The target is thiamine kinase from Tolumonas.

Target sequence: MIISALPAPYDQAEATLLVQGLTNSAYRLQLRGTRYFYRQGIAQPETLFIDRQQERQALRIAADAGLLPRIHYHSADGQQLVLAWCDEPAWSMAAFSSDEGITRLGALAARVHALPASLKQLTLSDYLQRFTASLPSLPAELLSRIDHLQAMLQALPPTRAVFCHNDINPANLLGKKPWLIDWEYAAMGDPAFELAGICRAGQLSDEQLRQLVSVYQTAGGGCAAERVVKMLPVVDMISLLWCEKMRLLRSDARYDVLRQQLYGVVLQRSVL

Starting minibinder sequence: MKREDLLISLFFNPIKYYQKGFITEENADKLVDFLAEERNNSDDSDSEESIKKLMKKYDKLMEKFERR

This is the structural model for those sequences.
Amino acid sequence: MIISALPAPYDQAEATLLVQGLTNSAYRLQLRGTRYFYRQGIAQPETLFIDRQQERQALRIAADAGLLPRIHYHSADGQQLVLAWCDEPAWSMAAFSSDEGITRLGALAARVHALPASLKQLTLSDYLQRFTASLPSLPAELLSRIDHLQAMLQALPPTRAVFCHNDINPANLLGKKPWLIDWEYAAMGDPAFELAGICRAGQLSDEQLRQLVSVYQTAGGGCAAERVVKMLPVVDMISLLWCEKMRLLRSDARYDVLRQQLYGVVLQRSVL
Amino acid sequence: MKREDLLISLFFNPIKYYQKGFITEENADKLVDFLAEERNNSDDSDSEESIKKLMKKYDKLMEKFERR
Repeated sequence: MIISALPAPYDQAEATLLVQGLTNSAYRLQLRGTRYFYRQGIAQPETLFIDRQQERQALRIAADAGLLPRIHYHSADGQQLVLAWCDEPAWSMAAFSSDEGITRLGALAARVHALPASLKQLTLSDYLQRFTASLPSLPAELLSRIDHLQAMLQALPPTRAVFCHNDINPANLLGKKPWLIDWEYAAMGDPAFELAGICRAGQLSDEQLRQLVSVYQTAGGGCAAERVVKMLPVVDMISLLWCEKMRLLRSDARYDVLRQQLYGVVLQRSVL
Repeated sequence: MKREDLLISLFFNPIKYYQKGFITEENADKLVDFLAEERNNSDDSDSEESIKKLMKKYDKLMEKFERR
């Protein structure tokens, strides 16, 4: 098919739909032997806490730093994004959690966190509050756990906010370089939250967490392993709250399964 | 590592891949079904061997389903 809403020459490309849903839509574009990746943004990105102006800033900086395939087009409202096509596969779960993968991830995180301070700051306390305000009927037990996390966050020593991707997982890493894609949640933030997110994406053990942080520190990153450990339940809560939000928006059985499993993780930790 | 903890991350993975367009929705559903069957196999142990076997089976299926 043709996507006439794109500017020339992309309005003449053969488009193949790859994904369509409540989140972004993605297409492969074929134009005269050249392929492109096209992302069409969801109609109301703020409902998923996406700030397209922050994404634009992050994409530009990431591309200039060699972390992202070339940007061929980016619409003024940030909803249309055309990237160079990448033939290399996304990382496997095993590669992400391997010793080599952890070494590469620690170095990558340090490289990302060294990018210029240029984005709005994400305060995790505010982020949790945005979730609770947007979700109508959270159980009292869950609200109590959120209050405990808020108190923990308030008590943490201040740390310098750094340029964070906030969604580092196997699906966002392409090839050997690697390319790091999908910067729509990028913000200035706590490096410990990013590292904890990596730990949860790969289900890293405590030993692997300490290896990740050791590599990160050697590569110039400033973050203590103990702070990363404190952020693990925050990552778990946010993952659960995302599943609740997606379940309400989409009624998708995949999020029901995740939701049930994450409830067990989140509630069991505070019992002890 | 507990087998159940690994399953949580594995359940996220097909969702993330589908959202990027790396696999079809049908194949994402097949991966979710595979993981649901593995979860229901409650007699499997938290042994390193069991965990490695689960990861290997999953990665083989994902590699097969990944678009070119």

Every structure and binding outcome here comes from computation rather than measurement.

As a result of L7->V, in the binder's first helix, predicted affinity for the target is lost. L7 only grazes target Q261, and the shorter valine holds no steady contact. Elsewhere, binder S9 and E66 lose hydrogen bonds to the target backbone. Valine branches close to the main chain and suits a helix less well than leucine, so the cost may lie in the helix itself. The starting design stays.

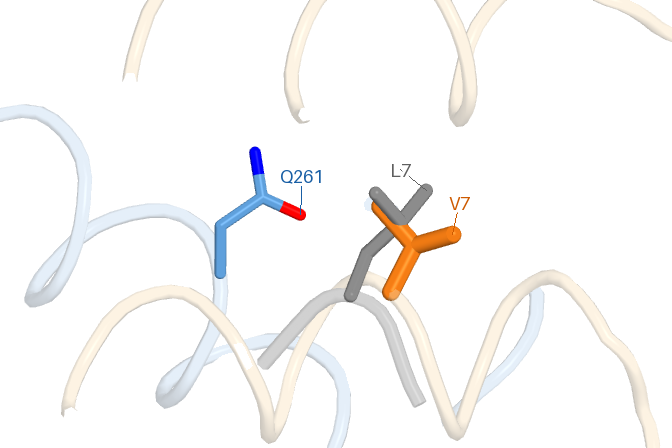
L7->V beside target Q261, with the old side chain gray, the new one orange and target residues blue, as in every close-up. Only one of the repeated predictions is pictured each time, with dashes for its possible hydrogen bonds; a bond that most other predictions lack is treated as absent in the text.

Once E25->F is introduced in helix 2, the design becomes a far weaker binder in the prediction. E25 forms a salt bridge with target R254, whereas phenylalanine can only lie against the arginine. Binder D29 loses its own salt bridge to R254, and binder I15 loses its packing there. The likely lesson is that this positive charge needs acidic partners, and that removing one unsettles the neighbors.

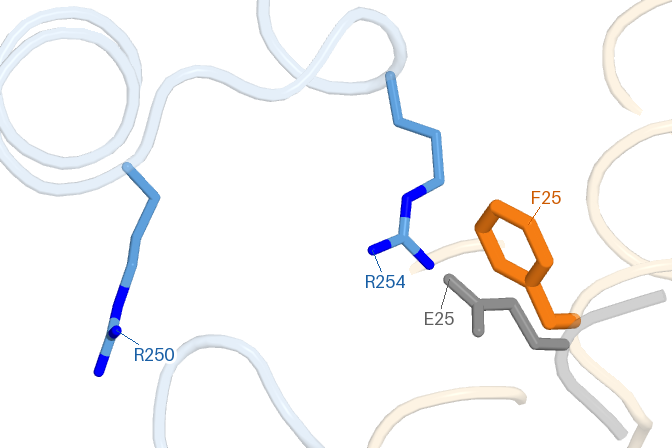
E25->F with target R250 and R254.

For the A28->G variant, the computed verdict is inconsequential. A28, in helix 2, brushes target R254, and glycine has no lasting contact. The methyl group seems to contribute little, and the starting design remains the best design so far.

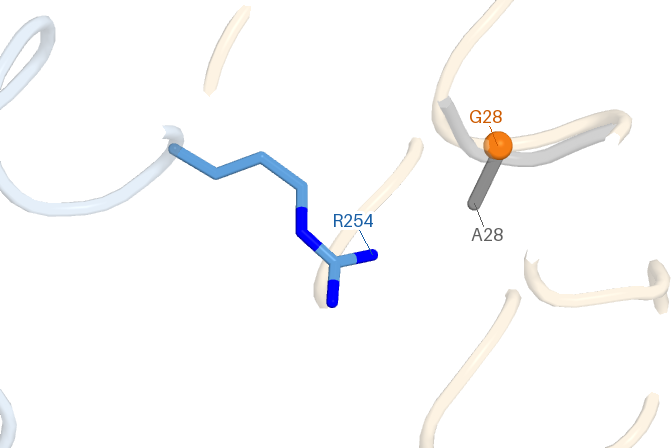
A28->G next to target R254.

What K16->A, Y58->F, E66->K and R68->A together do to predicted binding is reduce it. In helix 1, A16 gives up a salt bridge with target D167 and packing against target N169. In the binder's tail, K66 loses a hydrogen bond to the backbone of target A90 and most of the contact with target P89. F58, in helix 3, still rests on target M93, and binder R68 has only faint contacts to lose. The swaps at 16 and 66 change the most contacts, but neither is isolated as the cause.

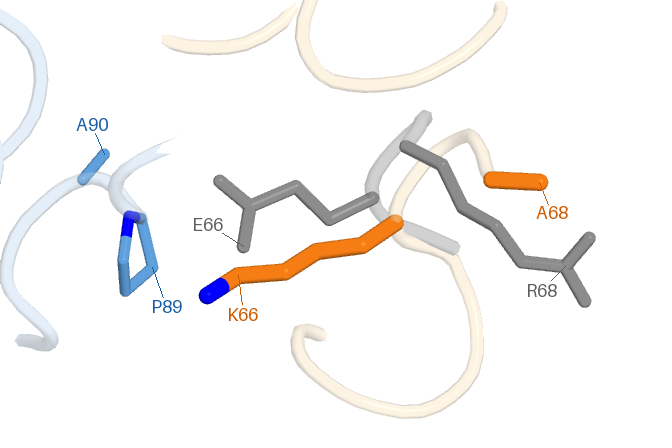
R68->A and E66->K with target P89 and A90.

The predicted effect of N13->I, Q19->V, D59->I and R67->V on binding is unfavorable, and the binder sits differently on the target. In helix 1, I13 adds contact with target Q203, while V19 trades a hydrogen bond to target Y255 for packing against target L22, W242, M246 and Y255, plus a backbone hydrogen bond. However, D59 in helix 3 and R67 in the tail take with them their hydrogen bonds to the target backbone at M93, A94 and L18. The added nonpolar contact apparently cannot replace polar groups that help position the binder.

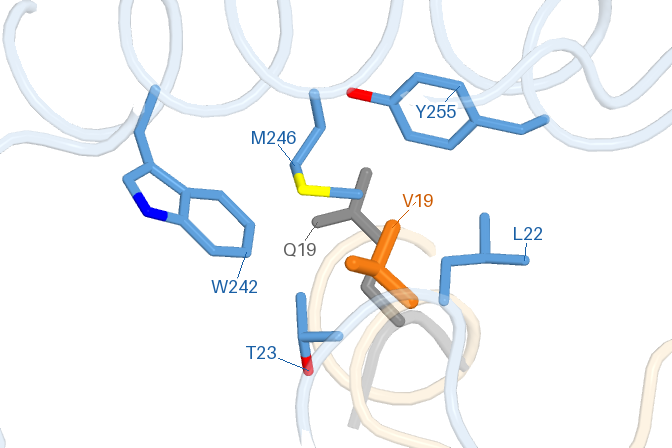
Q19->V with target L22, T23, W242, M246 and Y255, the old binder laid onto the new pose.

As a result of M55->V, in helix 3, predicted affinity is gained. Both side chains lie against target M93 and A94, so the contacts do not explain the gain. Valine may serve the same patch with less flexibility to give up on binding. This variant becomes the best design so far, and V55 is carried forward.

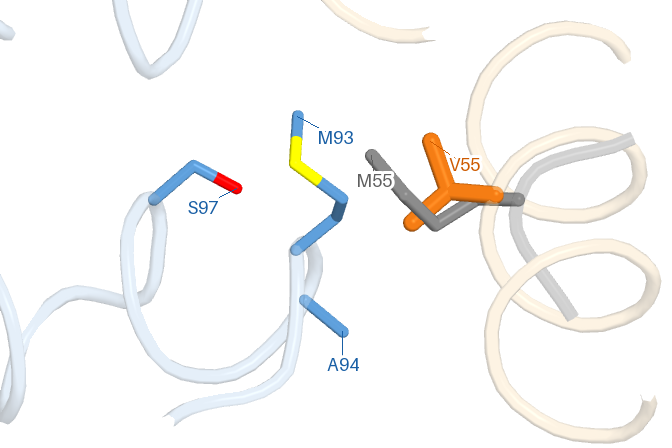
M55->V with target M93, A94 and S97.

Once L10->V, F11->E, E25->V and V55->I are introduced, the design is expected to bind far more weakly. In helix 1, F11 covers the nonpolar target residues V257 and L258, a poor setting for glutamate, which hardly engages them. V10 nearly loses target M93, and V25 cannot form the salt bridge with target R254. I55 keeps the same partners as valine. The result agrees with the earlier cost of replacing E25, though the lost packing may matter too. None of these swaps is kept.

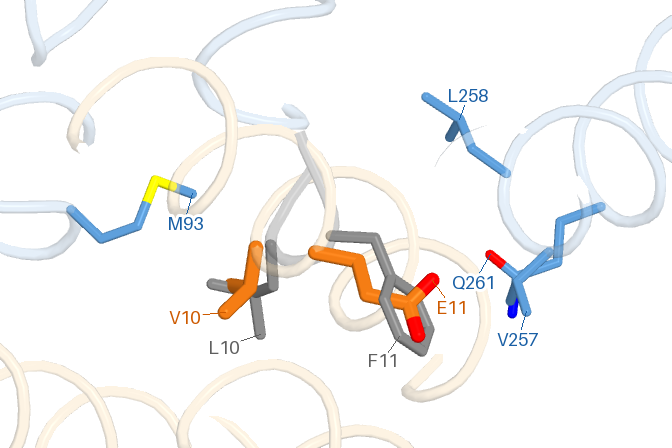
F11->E and L10->V with target M93, V257, L258 and Q261.

For L10->Y, K20->Y, F22->I and V32->Q, the computed verdict is severely detrimental. The variant cannot be placed reliably on the target, so only the old contacts can guide us. Binder K20, in helix 1, forms a salt bridge with target D182 and a hydrogen bond with target N172, and F22, in the following loop, lies on target A90, A171 and L174. Binder L10 and V32 meet target M93 and R254, respectively. Disturbing so many patches at once plausibly undoes the interface.

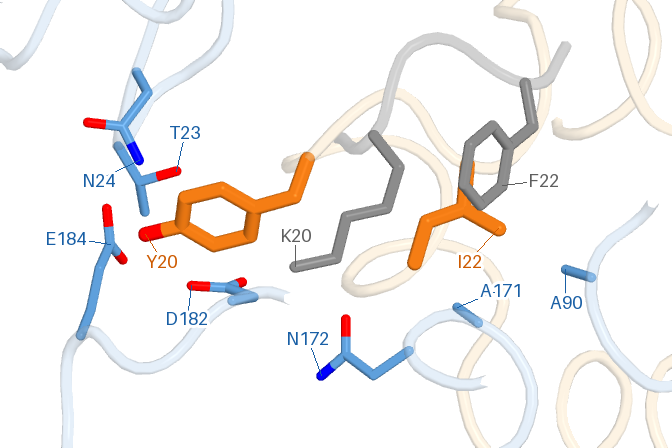
K20->Y and F22->I near target A90, A171, N172 and D182, the variant laid onto the earlier design's pose.

Relative to the best design so far, L6->Q, L10->F, A28->V and R39->A reduce modelled binding sharply. The swapped sites explain little: binder positions 6 and 39 remain marginal, F10 still meets target M93, and V28 gains packing against target R254. Yet binder I15 and V32 both lose R254, and binder D5 loses a backbone hydrogen bond to target Q203. One possibility is that extra bulk at 28 displaces the arginine from its other partners.

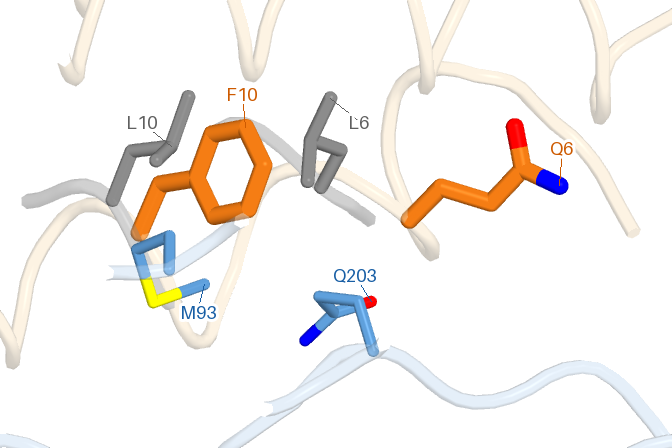
L10->F and L6->Q with target M93 and Q203.

The expected effect of K16->S, A28->P, R39->K and V55->L on binding is strongly unfavorable. No dependable arrangement of the complex emerges. Serine removes the charge that pairs with target D167, and leucine reshapes the side chain facing target M93 and A94. Binder A28 and R39 scarcely reach the target, but proline lacks the backbone NH that a helix uses for hydrogen bonding. A distorted helix 2 is therefore a reasonable, unproven suspect.

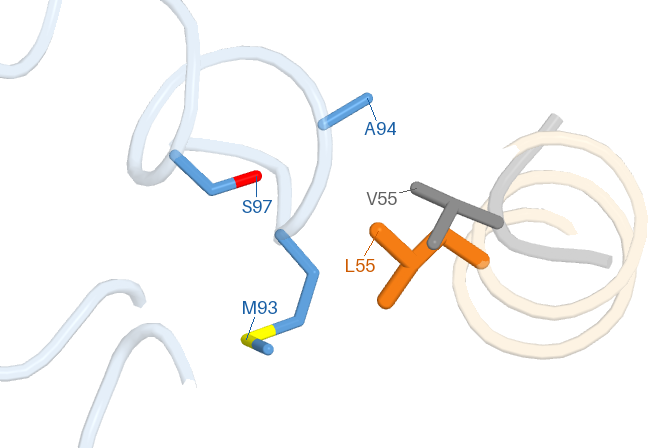
V55->L with target M93, A94 and S97.

As a result of Q19->E, predicted affinity is neither gained nor lost. Glutamine hydrogen-bonds to target Y255. Glutamate turns instead to a target loop, touching G21 and hydrogen-bonding to T23 and the backbone of L22, while binder K20 loses its packing against target D182. These changes seem to cancel, showing that new hydrogen bonds need not bring a net benefit. Q19 stays.

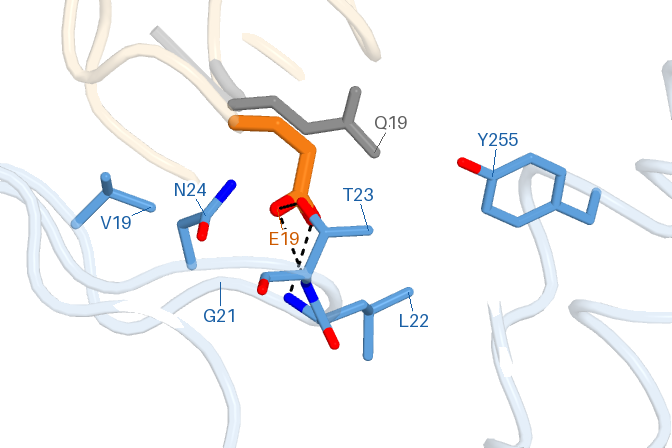
Q19->E with target G21, L22, T23 and Y255.

Once L6->A, K16->E, F22->Y and R68->W are introduced, the design becomes a tighter binder in the prediction. Y22 loses target L174 but keeps a ring on target A90 and A171, adding a hydrogen bond to the A171 backbone. At the binder's C-terminus, W68 lays its broad ring against target L18 and W85, where arginine makes only glancing contacts. A6 remains peripheral.

Binder E16 is the surprise: it replaces the salt bridge to target D167 with a like charge nearby, though it also hydrogen-bonds to target N169. Binder S9 loses its hydrogen bonds as well. The new contacts may outweigh these costs, but no single swap can take the credit. All four are carried forward.

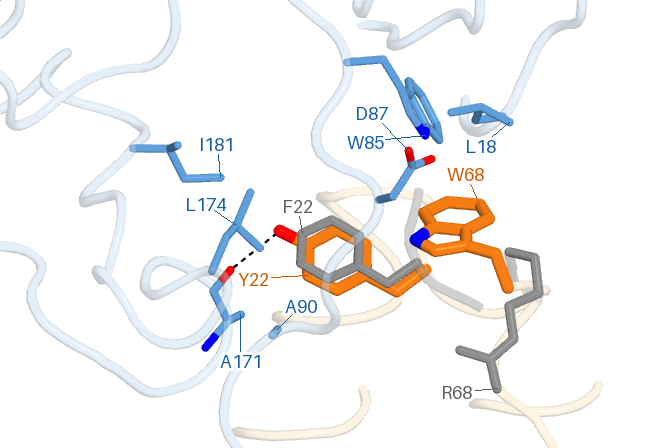
F22->Y and R68->W with target L18, W85, A90, A171 and L174.

For A6->F, F11->H, Y22->H and W68->R, the modelled verdict is heavily detrimental. H22 preserves the contacts of tyrosine, and F6 gains packing against target Q203. But the more polar H11 loses target V257, and R68 exchanges the packing on target L18 and W85 for a backbone hydrogen bond to target R28. Binder I8, V32 and R39 lose contacts too. Poorer coverage of nonpolar surface is a likely explanation.

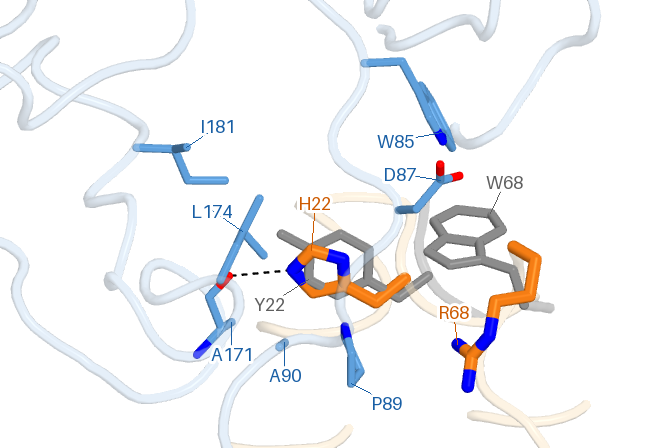
Y22->H and W68->R with target W85, P89, A90 and A171.

What L10->W, G21->P, E66->I and R67->I do to predicted binding is reduce it greatly, leaving the binder's placement uncertain. Binder R67 lies against target L18 and hydrogen-bonds to its backbone, a bond that an isoleucine side chain cannot make. Binder G21 and E66 make little contact, but glycine just after helix 1 may allow a turn that proline forbids. Tryptophan could also crowd target M93. These possibilities cannot be separated here.

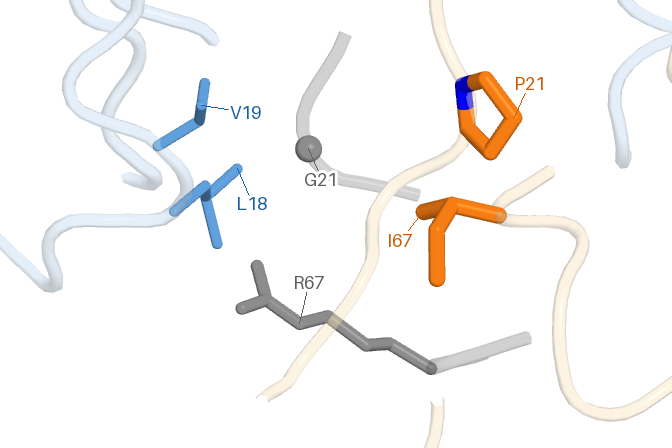
R67->I and G21->P near target L18 and V19, the variant laid onto the earlier design's pose.

The computed effect of F11->Y, Y22->L, V32->I and R39->A on binding is very unfavorable. Binder Y11 and I32 keep the partners of the residues they replace. L22 still touches target A171 but loses the backbone hydrogen bond and the contact with target A90. In helix 2, A39 gives up the hydrogen bond that arginine now makes to target Q261. The contacts point toward positions 22 and 39, without clearing the other swaps.

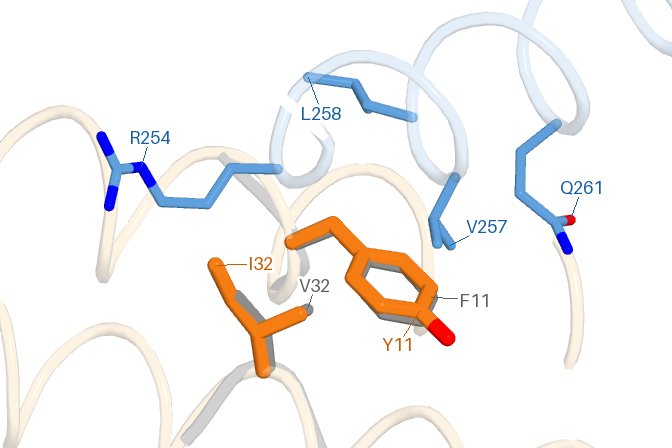
F11->Y and V32->I with target R254, V257, L258 and Q261.

As a result of M1->S, D5->G, S9->A and A36->I, modelled affinity is gained. In helix 2, A36 has no steady partner, whereas isoleucine reaches target V257, which binder F11 also covers. Near the binder's N-terminus, S1 gives up packing against target Q203, G5 loses a salt bridge with target R269, and position 9 stays in light contact. The extended nonpolar patch is an appealing explanation, although I36 is never tried alone. All four swaps join the best design so far.

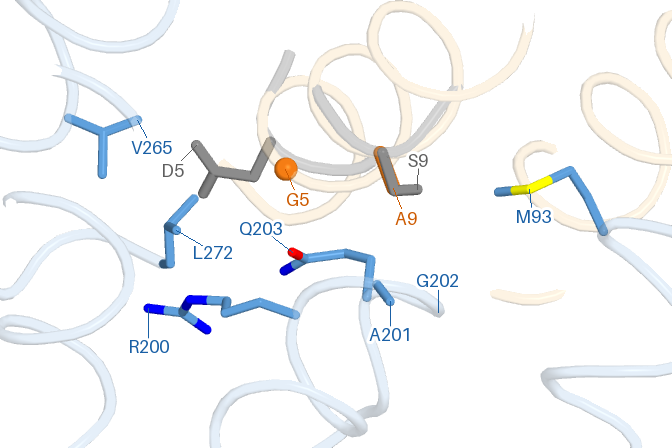
S9->A and D5->G with target M93, R200, A201, Q203 and L272.

Once A6->K is introduced, the design is predicted to be neither a tighter nor a weaker binder. Alanine just skims target Q203, while lysine lies along it and hydrogen-bonds to the backbone of target G202. Restraining a long side chain and drawing it out of water may cost about as much as these contacts return. A6 stays.

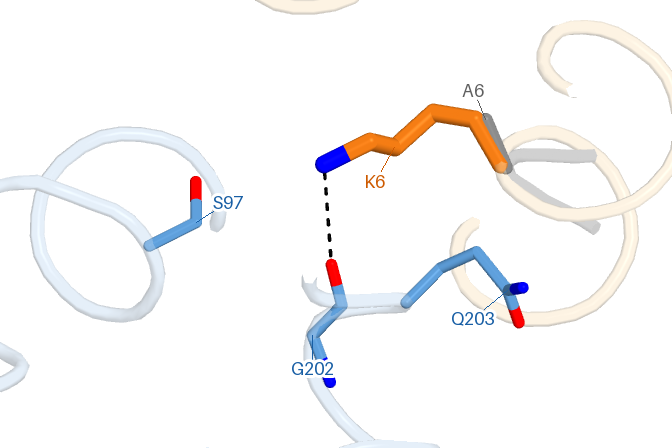
A6->K with target S97, G202 and Q203.

The best design overall carries M1->S, D5->G, L6->A, S9->A, K16->E, F22->Y, A36->I, M55->V and R68->W. It is predicted to bind far better than the start, with a confidently modelled interface.

Final sequence: SKREGALIALFFNPIEYYQKGYITEENADKLVDFLIEERNNSDDSDSEESIKKLVKKYDKLMEKFERW

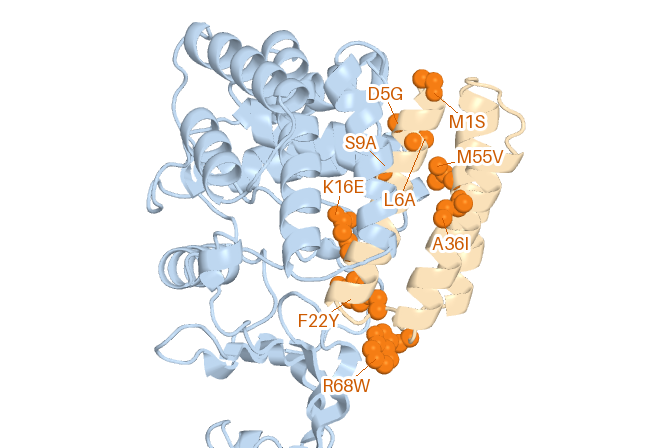
The whole final complex, target pale blue and binder pale orange, with side chains that differ from the start as orange spheres.

Against this target, the predictions favor nonpolar side chains at binder I8, F11, F12, I15 and I36, covering the target helix from R254 to V265. Target M93 is surrounded by binder L10, N13, V55 and Y58, and valine at 55 is the only gain traced to a single swap. The favored design also puts aromatic rings on target A90 and A171, through binder Y17 and Y22, and on target L18 and W85, through binder W68.

Among polar contacts, the predictions favor acids at binder 25 and 29 facing target R254, with the clearest evidence for E25. The best design retains K20 against target D182, R39 against target Q261, and D59 and R67 bonded to the target backbone, though support for these comes from grouped swaps. Binder positions 6, 16 and 19 accept some changes of charge.

The predictions disfavor a nonpolar residue at binder 25 and valine at 7. Less certainly, they argue against polar replacements for F11 and against proline in helix 2 or the loop before it. Extra hydrogen bonds from position 6 or 19 alone bring no clear predicted gain.